# Mutating a minibinder against a DUF86 domain-containing protein

The target was a DUF86 domain-containing protein from Nitrobacteraceae.

Target sequence: MPPSLGDRLTHIATAIQNIRGALAGRVLGDLQSDPVLLAAVERFLERISETSRHIPQDLKASEPTINWRRLADFGNWLRHGYHATDAGLL

Starting binder sequence: MPKKYLFIISFLKFLGRLMDYLFNRRKKKMMGIEVDDDDFLTKEEFEELKKKMKEIEEFLKKEED

Folding the sequences together gives this model.
Amino acid sequence: MPPSLGDRLTHIATAIQNIRGALAGRVLGDLQSDPVLLAAVERFLERISETSRHIPQDLKASEPTINWRRLADFGNWLRHGYHATDAGLL
Amino acid sequence: MPKKYLFIISFLKFLGRLMDYLFNRRKKKMMGIEVDDDDFLTKEEFEELKKKMKEIEEFLKKEED
């Protein structure tokens, strides 16, 4: 069975809590100096990015202040790296 | 639509700050420019983001009770 909207939102919430757990007791400098921490945070953000692609458009419209395309593109950028054409997305 | 789903979605805008930081940090490193973290996410903003993550966890626990 494909995941329901509820399942997808739960996956996002779980990834958020994993990021919270990873960052507990940490400061911003740790993201710069600890490659294991950075990889874990990026992995969870990648999961949020991918899952966000499956959120229905009517629900996305309810929160128009979120740049949904940029959120979805983040995961692709992490997997494939920075590209010159990606600079135009900023 | 259940209220907790809208709350999860609304939180995604705060994650955008962290994503912007990581994206711009990698971009500057690829260009050989020294990274200055204060340009994209301050220490204070990082602590607020962590606080918001804790708040959403507490909200979700309350909704299940």
């Amino acid at each position: 069975m494909p995941p329901s909207l509820g399942d997808r939102l739960t996956h996002i919430a779980t990834a958020i809590q994993n990021i919270r757990g990873a960052l507990a007791g940490r400061v911003l400098g740790d993201l710069q100096s600890d490659p294991v921490l950075l990889a874990a945070v990026e992995r969870f953000l990648e999961r949020i990015s991918e899952t966000s692609r499956h959120i229905p458009q009517d629900l996305k419209a309810s929160e128009p202040t979120i740049n949904w395309r940029r959120l979805a593109d983040f995961g692709n950028w992490l997997r494939h790296g920075y590209h010159a054409t990606d600079a135009g997305l900023l | 639509m259940p209220k907790k789903y809208l709350f999860i979605i609304s939180f995604l805008k705060f994650l955008g700050r962290l994503m912007d930081y990581l994206f711009n940090r990698r971009k500057k490193k690829m260009m050989g420019i020294e990274v200055d973290d204060d340009d994209f996410l301050t220490k204070e903003e990082f602590e607020e983001l962590k606080k918001k993550m804790k708040e959403i966890e507490e909200f979700l626990k309350k909704e299940e009770d």

All structures and binding outcomes described here were computed rather than measured.

Trial 1. M53A, in the binder's second helix, had little predicted effect on target engagement, and the starting design remained the incumbent. The methionine had rested against target I16, I19 and R20. Alanine kept I19 and R20 but no longer reached I16, and the binder shifted, bringing its I9 and L12 against target I66. These new contacts may have offset the shorter side chain.

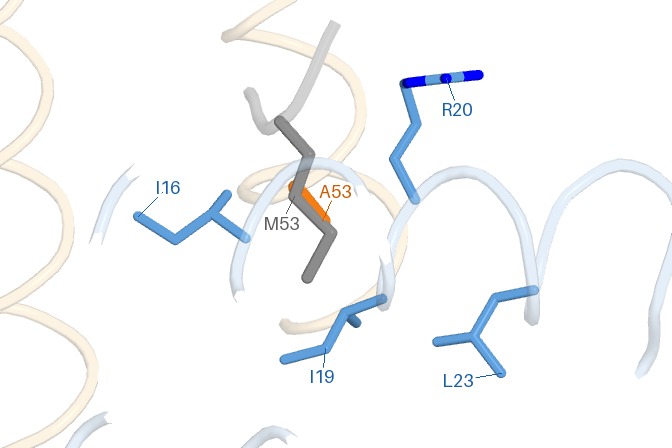
M53A is shown with target I16, I19, R20 and L23, with the old side chain in gray, the new one in orange and target residues in blue. These views use one predicted model apiece and draw its polar contacts as dashes; the text counts only contacts that most of the models share.

Trial 2. The predicted consequence of R26E, in the first helix, was much weaker binding. The arginine had formed a salt bridge with target E42 and leaned on target W77. The glutamate variant could not be docked reliably and was discarded. A negative charge facing E42 was probably repelled.

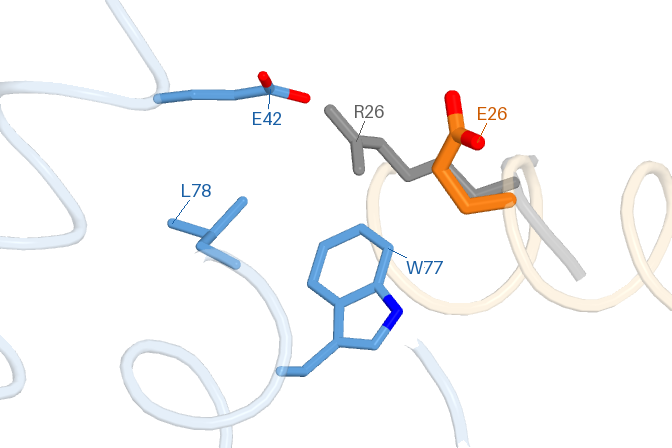
R26E is shown with target E42, W77 and L78.

Trial 3. I8L/K27R/L60M was expected to leave binding about as it was, so the incumbent stayed. In the first helix, leucine at position 8 covered target L9, I12 and A13 just as isoleucine had, while arginine at 27 loosened the contact with target Y82. Position 60, in the second helix, only grazed target A13 before and after. These conservative exchanges left the interface largely intact.

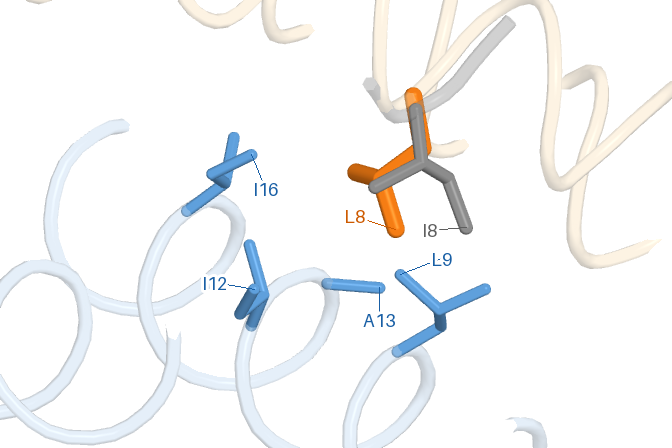
I8L is shown with target L9, I12, A13 and I16.

Trial 4. Predicted binding improved with I56L, and this variant became the incumbent. Both side chains packed from the second helix against target I16, so the contacts did not explain the gain. Leucine branches farther from the backbone and generally suits helices better than isoleucine, which may have steadied the helix or improved the fit.

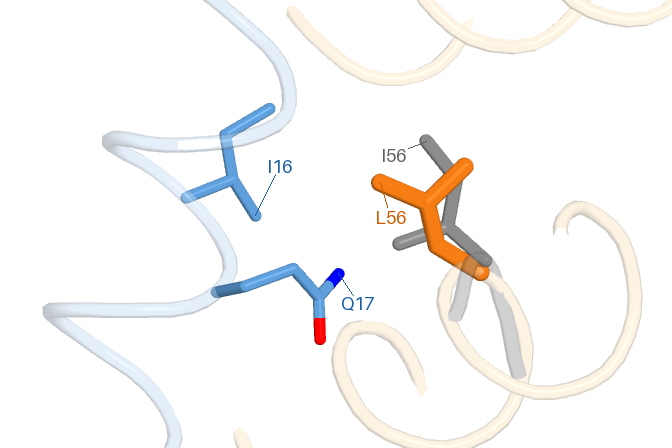
I56L is shown with target I16 and Q17.

Trial 5. The computed outlook for S10R/R26F, both in the first helix, was neutral, and the pair was not kept. Arginine at position 10, like serine, only brushed target E63. Phenylalanine at 26 gave up the salt bridge to target E42 and the contact with L78, and lay against W77 instead. Binder K27 and M30 also left target Y82. Aromatic packing may have made up for the salt bridge, which suggested that R26E had suffered mainly from its negative charge.

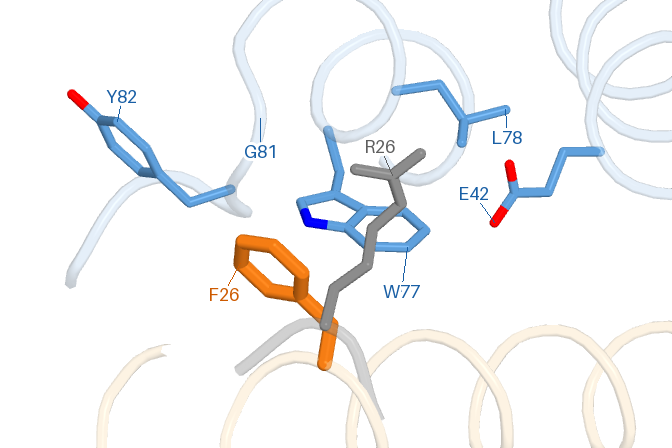
R26F is shown with target E42, W77, L78, G81 and Y82.

Trial 6. Calculations indicated that L41Y/E47N was roughly neutral toward complex formation, leaving the incumbent in place. Tyrosine, in the loop between the helices, settled onto target L28, which leucine had scarcely reached. Asparagine in the second helix lost the glutamate's marginal contact with target R26 and V27. Binder D37 also lost its hydrogen bond to target Q32, as it had in trial 5, again without an evident net cost.

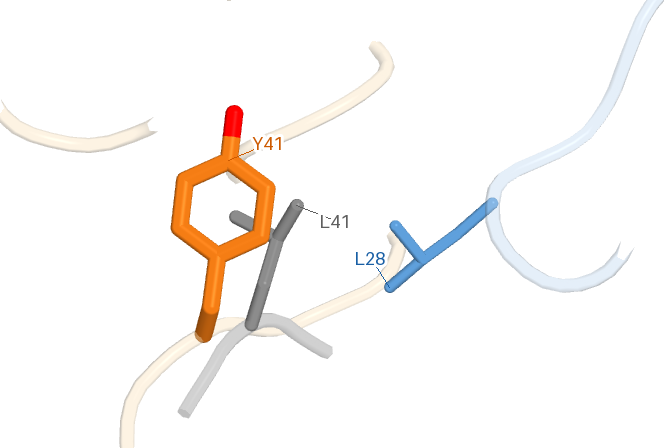
L41Y is shown with target L28.

Trial 7. Y21V/E47W reduced predicted engagement relative to the incumbent and was dropped. Binder Y21, in the first helix, had covered target L28 and L31, but valine made no lasting contact. Neither did tryptophan at the peripheral position 47, and the binder shifted on the target. Loss of the tyrosine's broad ring was the likelier cause, although the mutations were not tested separately.

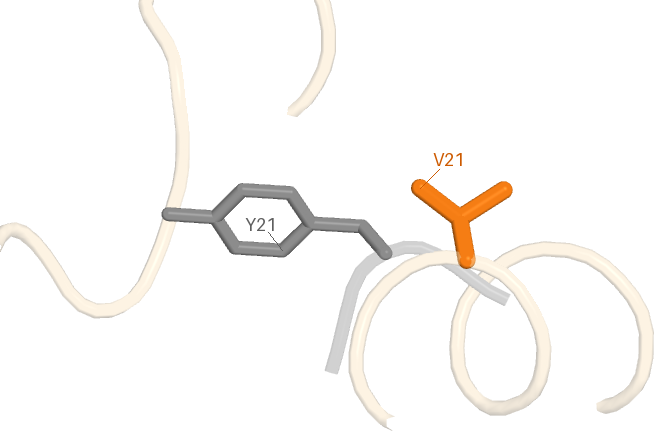
Y21V is shown with the old binder laid onto the new pose, and no target residue is close enough to be drawn.

Trial 8. M1H/D37Y weakened modelled binding and was set aside. The N-terminal methionine had lain against target L5 and L59, and D37, in the connecting loop, had hydrogen-bonded to target Q32. Neither replacement held a stable contact. The binder moved, and its I9 exchanged target L9 and L59 for I66. The more polar histidine may have suited the leucine patch poorly, but the tyrosine could also have been responsible.

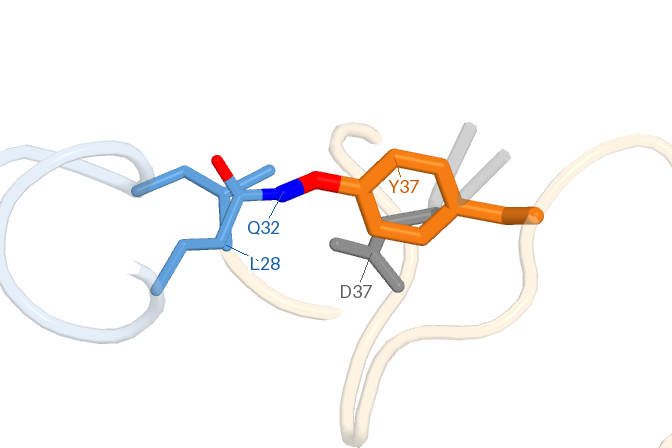
D37Y is shown with target L28 and Q32.

Trial 9. D37Y/F46L was expected to weaken binding severely and was rejected. Besides removing the aspartate that bonded to target Q32, it replaced a second-helix phenylalanine nestled among target L23, V27, L28 and L31. No dependable model of the complex emerged. D37Y had accompanied a smaller decline in trial 8, suggesting that leucine failed to fill this hydrophobic site, though F46L was never tried alone.

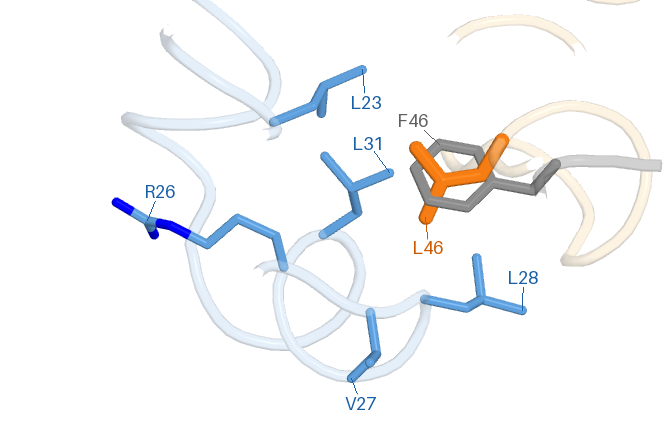
F46L is shown with target L23, R26, V27, L28 and L31.

Trial 10. Predicted binding worsened with L12I/L60E, and the incumbent stood. Binder L12, in the first helix, had packed against target W68 and L71. Isoleucine kept W68 but traded L71 for I66, and binder L15 lost target L45. Glutamate at 60 only skimmed target A13 and Q17. Branching close to the backbone may have disturbed the central packing, although a cost from the new charge could not be excluded.

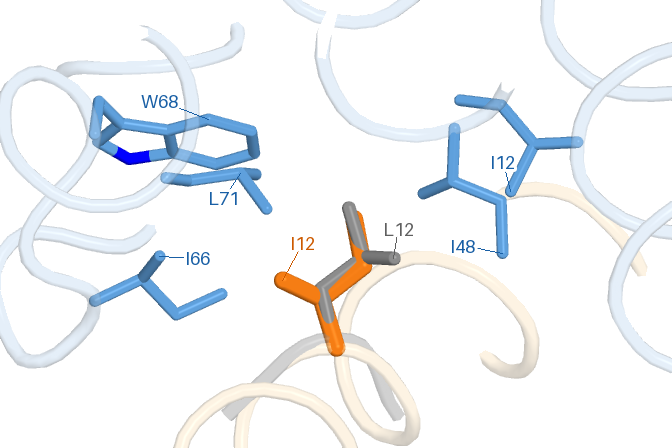
L12I is shown with target I12, I48, I66, W68 and L71.

Trial 11. The computed outlook for I9F/K27V, both in the first helix, was negative, and neither mutation was kept. Phenylalanine retained the isoleucine's contacts with target L9, L59, E63 and W68 and added I55, while valine at 27 largely withdrew from target Y82. Binder I8 lost target I12, and binder L15 lost target L45. The larger ring may have extended its own reach by displacing other parts of the helix.

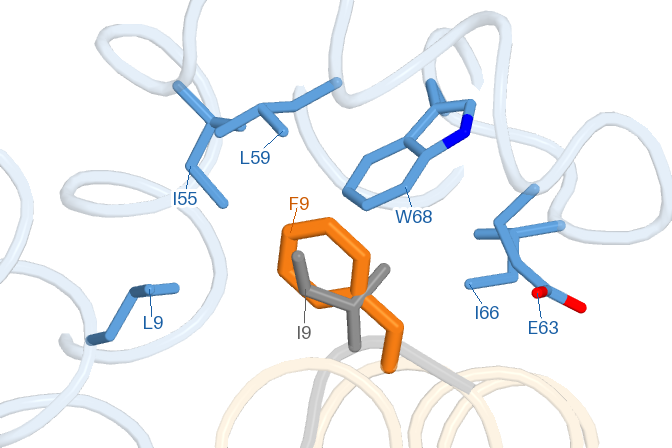
I9F is shown with target L9, I55, L59, E63, I66 and W68.

Trial 12. Calculations indicated that S10R/D37L favored complex formation, and both mutations joined I56L in the incumbent. Where serine had hardly reached target E63, arginine now lay against it and formed a salt bridge. Leucine in the loop gave up the hydrogen bond to target Q32 and kept only a faint contact. The charge pair was a plausible source of the gain, but S10R had formed no such bridge in trial 5, so it could not take sole credit.

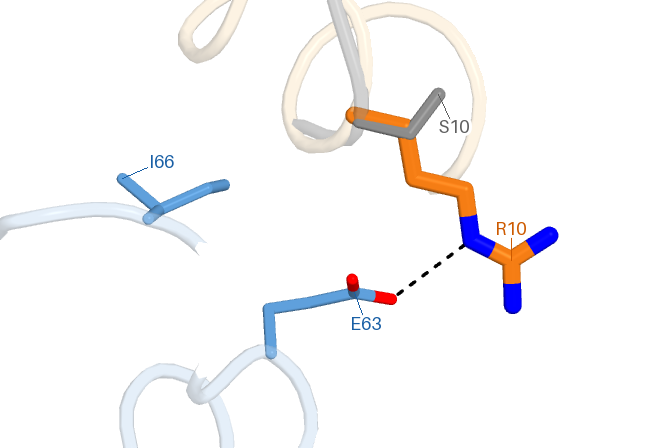
S10R is shown with target E63 and I66.

Trial 13. F7K/R26F/E57W improved predicted engagement, and all three mutations were carried forward. First-helix position 7 made no persistent target contact with either side chain. Phenylalanine at 26 surrendered the salt bridge to target E42, kept Y82 and added W77, while binder F23 gained target L90. In the second helix, tryptophan at 57 lost the salt bridge to target R20 but still lay along Q17 and R20. Broad aromatic surfaces may have outweighed the charge pairs, and lysine may have suited a site away from the target, but these contributions were not isolated.

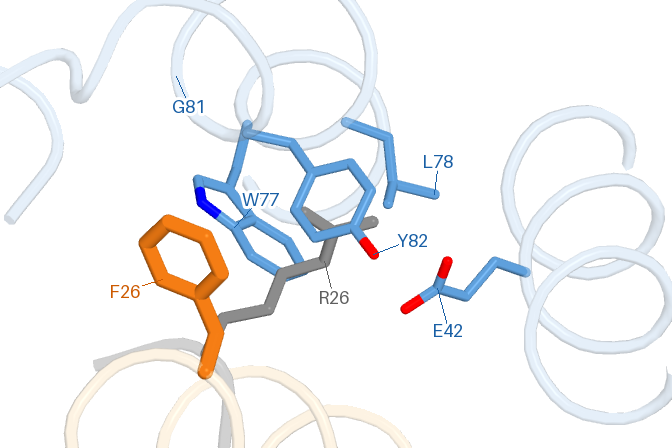
R26F is shown with target E42, W77, L78, G81 and Y82.

Trial 14. The predicted consequence of L15Y/K43W was a large loss of binding, and the pair was discarded. Binder L15 had fitted against target L45 and I48 from the middle of the first helix, whereas K43, in the second, had only grazed target L28. The variant gave no reliable bound structure. A bulky tyrosine with a polar hydroxyl probably fitted the aliphatic site badly, though the tryptophan may have contributed.

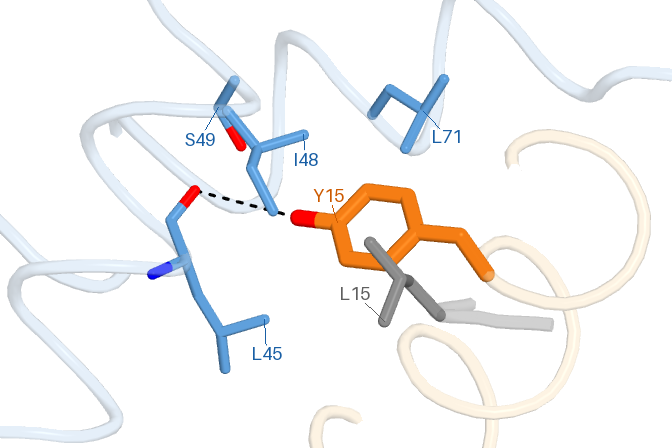
L15Y is shown with target L45, I48, S49 and L71.

Trial 15. M19L was expected to weaken binding sharply, and the incumbent was retained. The methionine had extended from the first helix to target L45, L71 and F74. With leucine, the binder could not be placed with confidence. Since both residues are hydrophobic and similar in size, the site probably depended on methionine's flexible, unbranched shape.

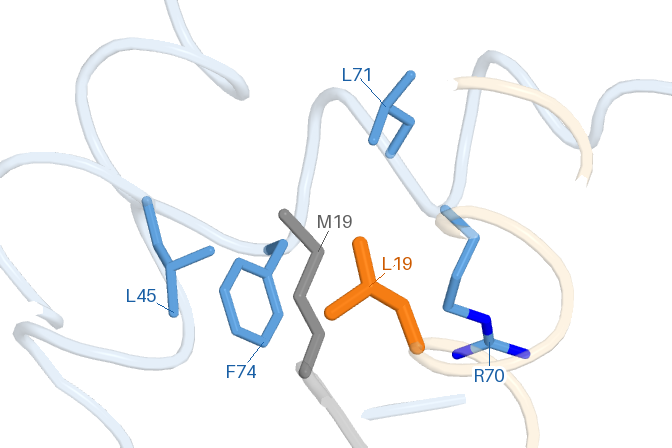
M19L is shown with target L45, R70, L71 and F74.

Trial 16. Modelled binding worsened with L18F/F26I, both in the first helix, and the pair was not adopted. Phenylalanine at 18 kept target L45 and added L31 and V41. Isoleucine at 26, however, lost target W77 and only skirted E42, L78 and Y82, while binder R25 lost its hydrogen bond to the backbone of target Q32. Losing the ring at 26 may have cost more than the new packing supplied, or the ring at 18 may have crowded its surroundings.

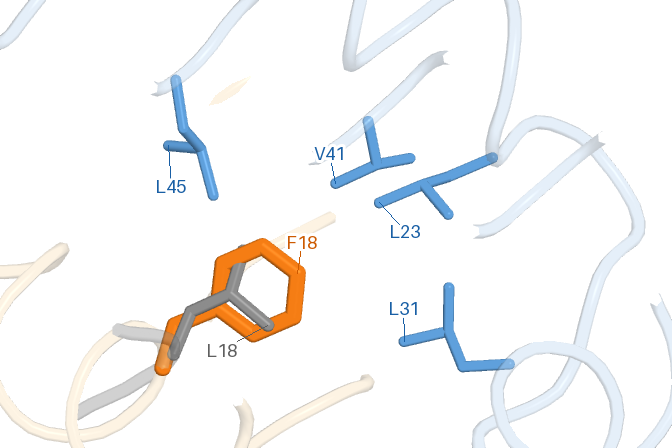
L18F is shown with target L23, L31, V41 and L45.

The best design overall came from trial 13. It carried F7K/S10R/R26F/D37L/I56L/E57W and was predicted to bind far better than the starting design, with a confidently modelled interface.

Final binder sequence: MPKKYLKIIRFLKFLGRLMDYLFNRFKKKMMGIEVDLDDFLTKEEFEELKKKMKELWEFLKKEED

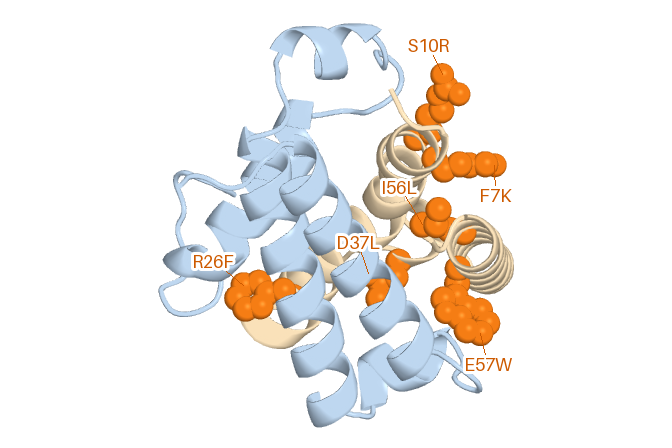
The whole final complex is shown with the target in pale blue, the binder in pale orange and the side chains that differ from the start as orange spheres.

The predictions favored a hydrophobic interface in which shape mattered more than added bulk. On the binder's first helix, they favored aliphatic I9, L12 and L15 against the surface formed by target L9, L45, I48, W68 and L71, and flexible M19 against target L45, L71 and F74. Aromatic side chains suited binder position 21 at target L28 and L31, position 26 at target W77 and Y82, and position 46 at target L23, V27 and L28. On the second helix, leucine at 56 was preferred against target I16, the only gain traced to a single mutation. Arginine at 10 beside target E63 and tryptophan at 57 along target R20 were favored in combination with other changes.

The predictions argued most directly against glutamate at binder position 26 and leucine at 19. Less certainly, because the mutations came in pairs, they disfavored aromatic rings at 9, 15 and 37, isoleucine at 12, histidine at 1, and smaller aliphatic replacements for the rings at 21, 26 and 46.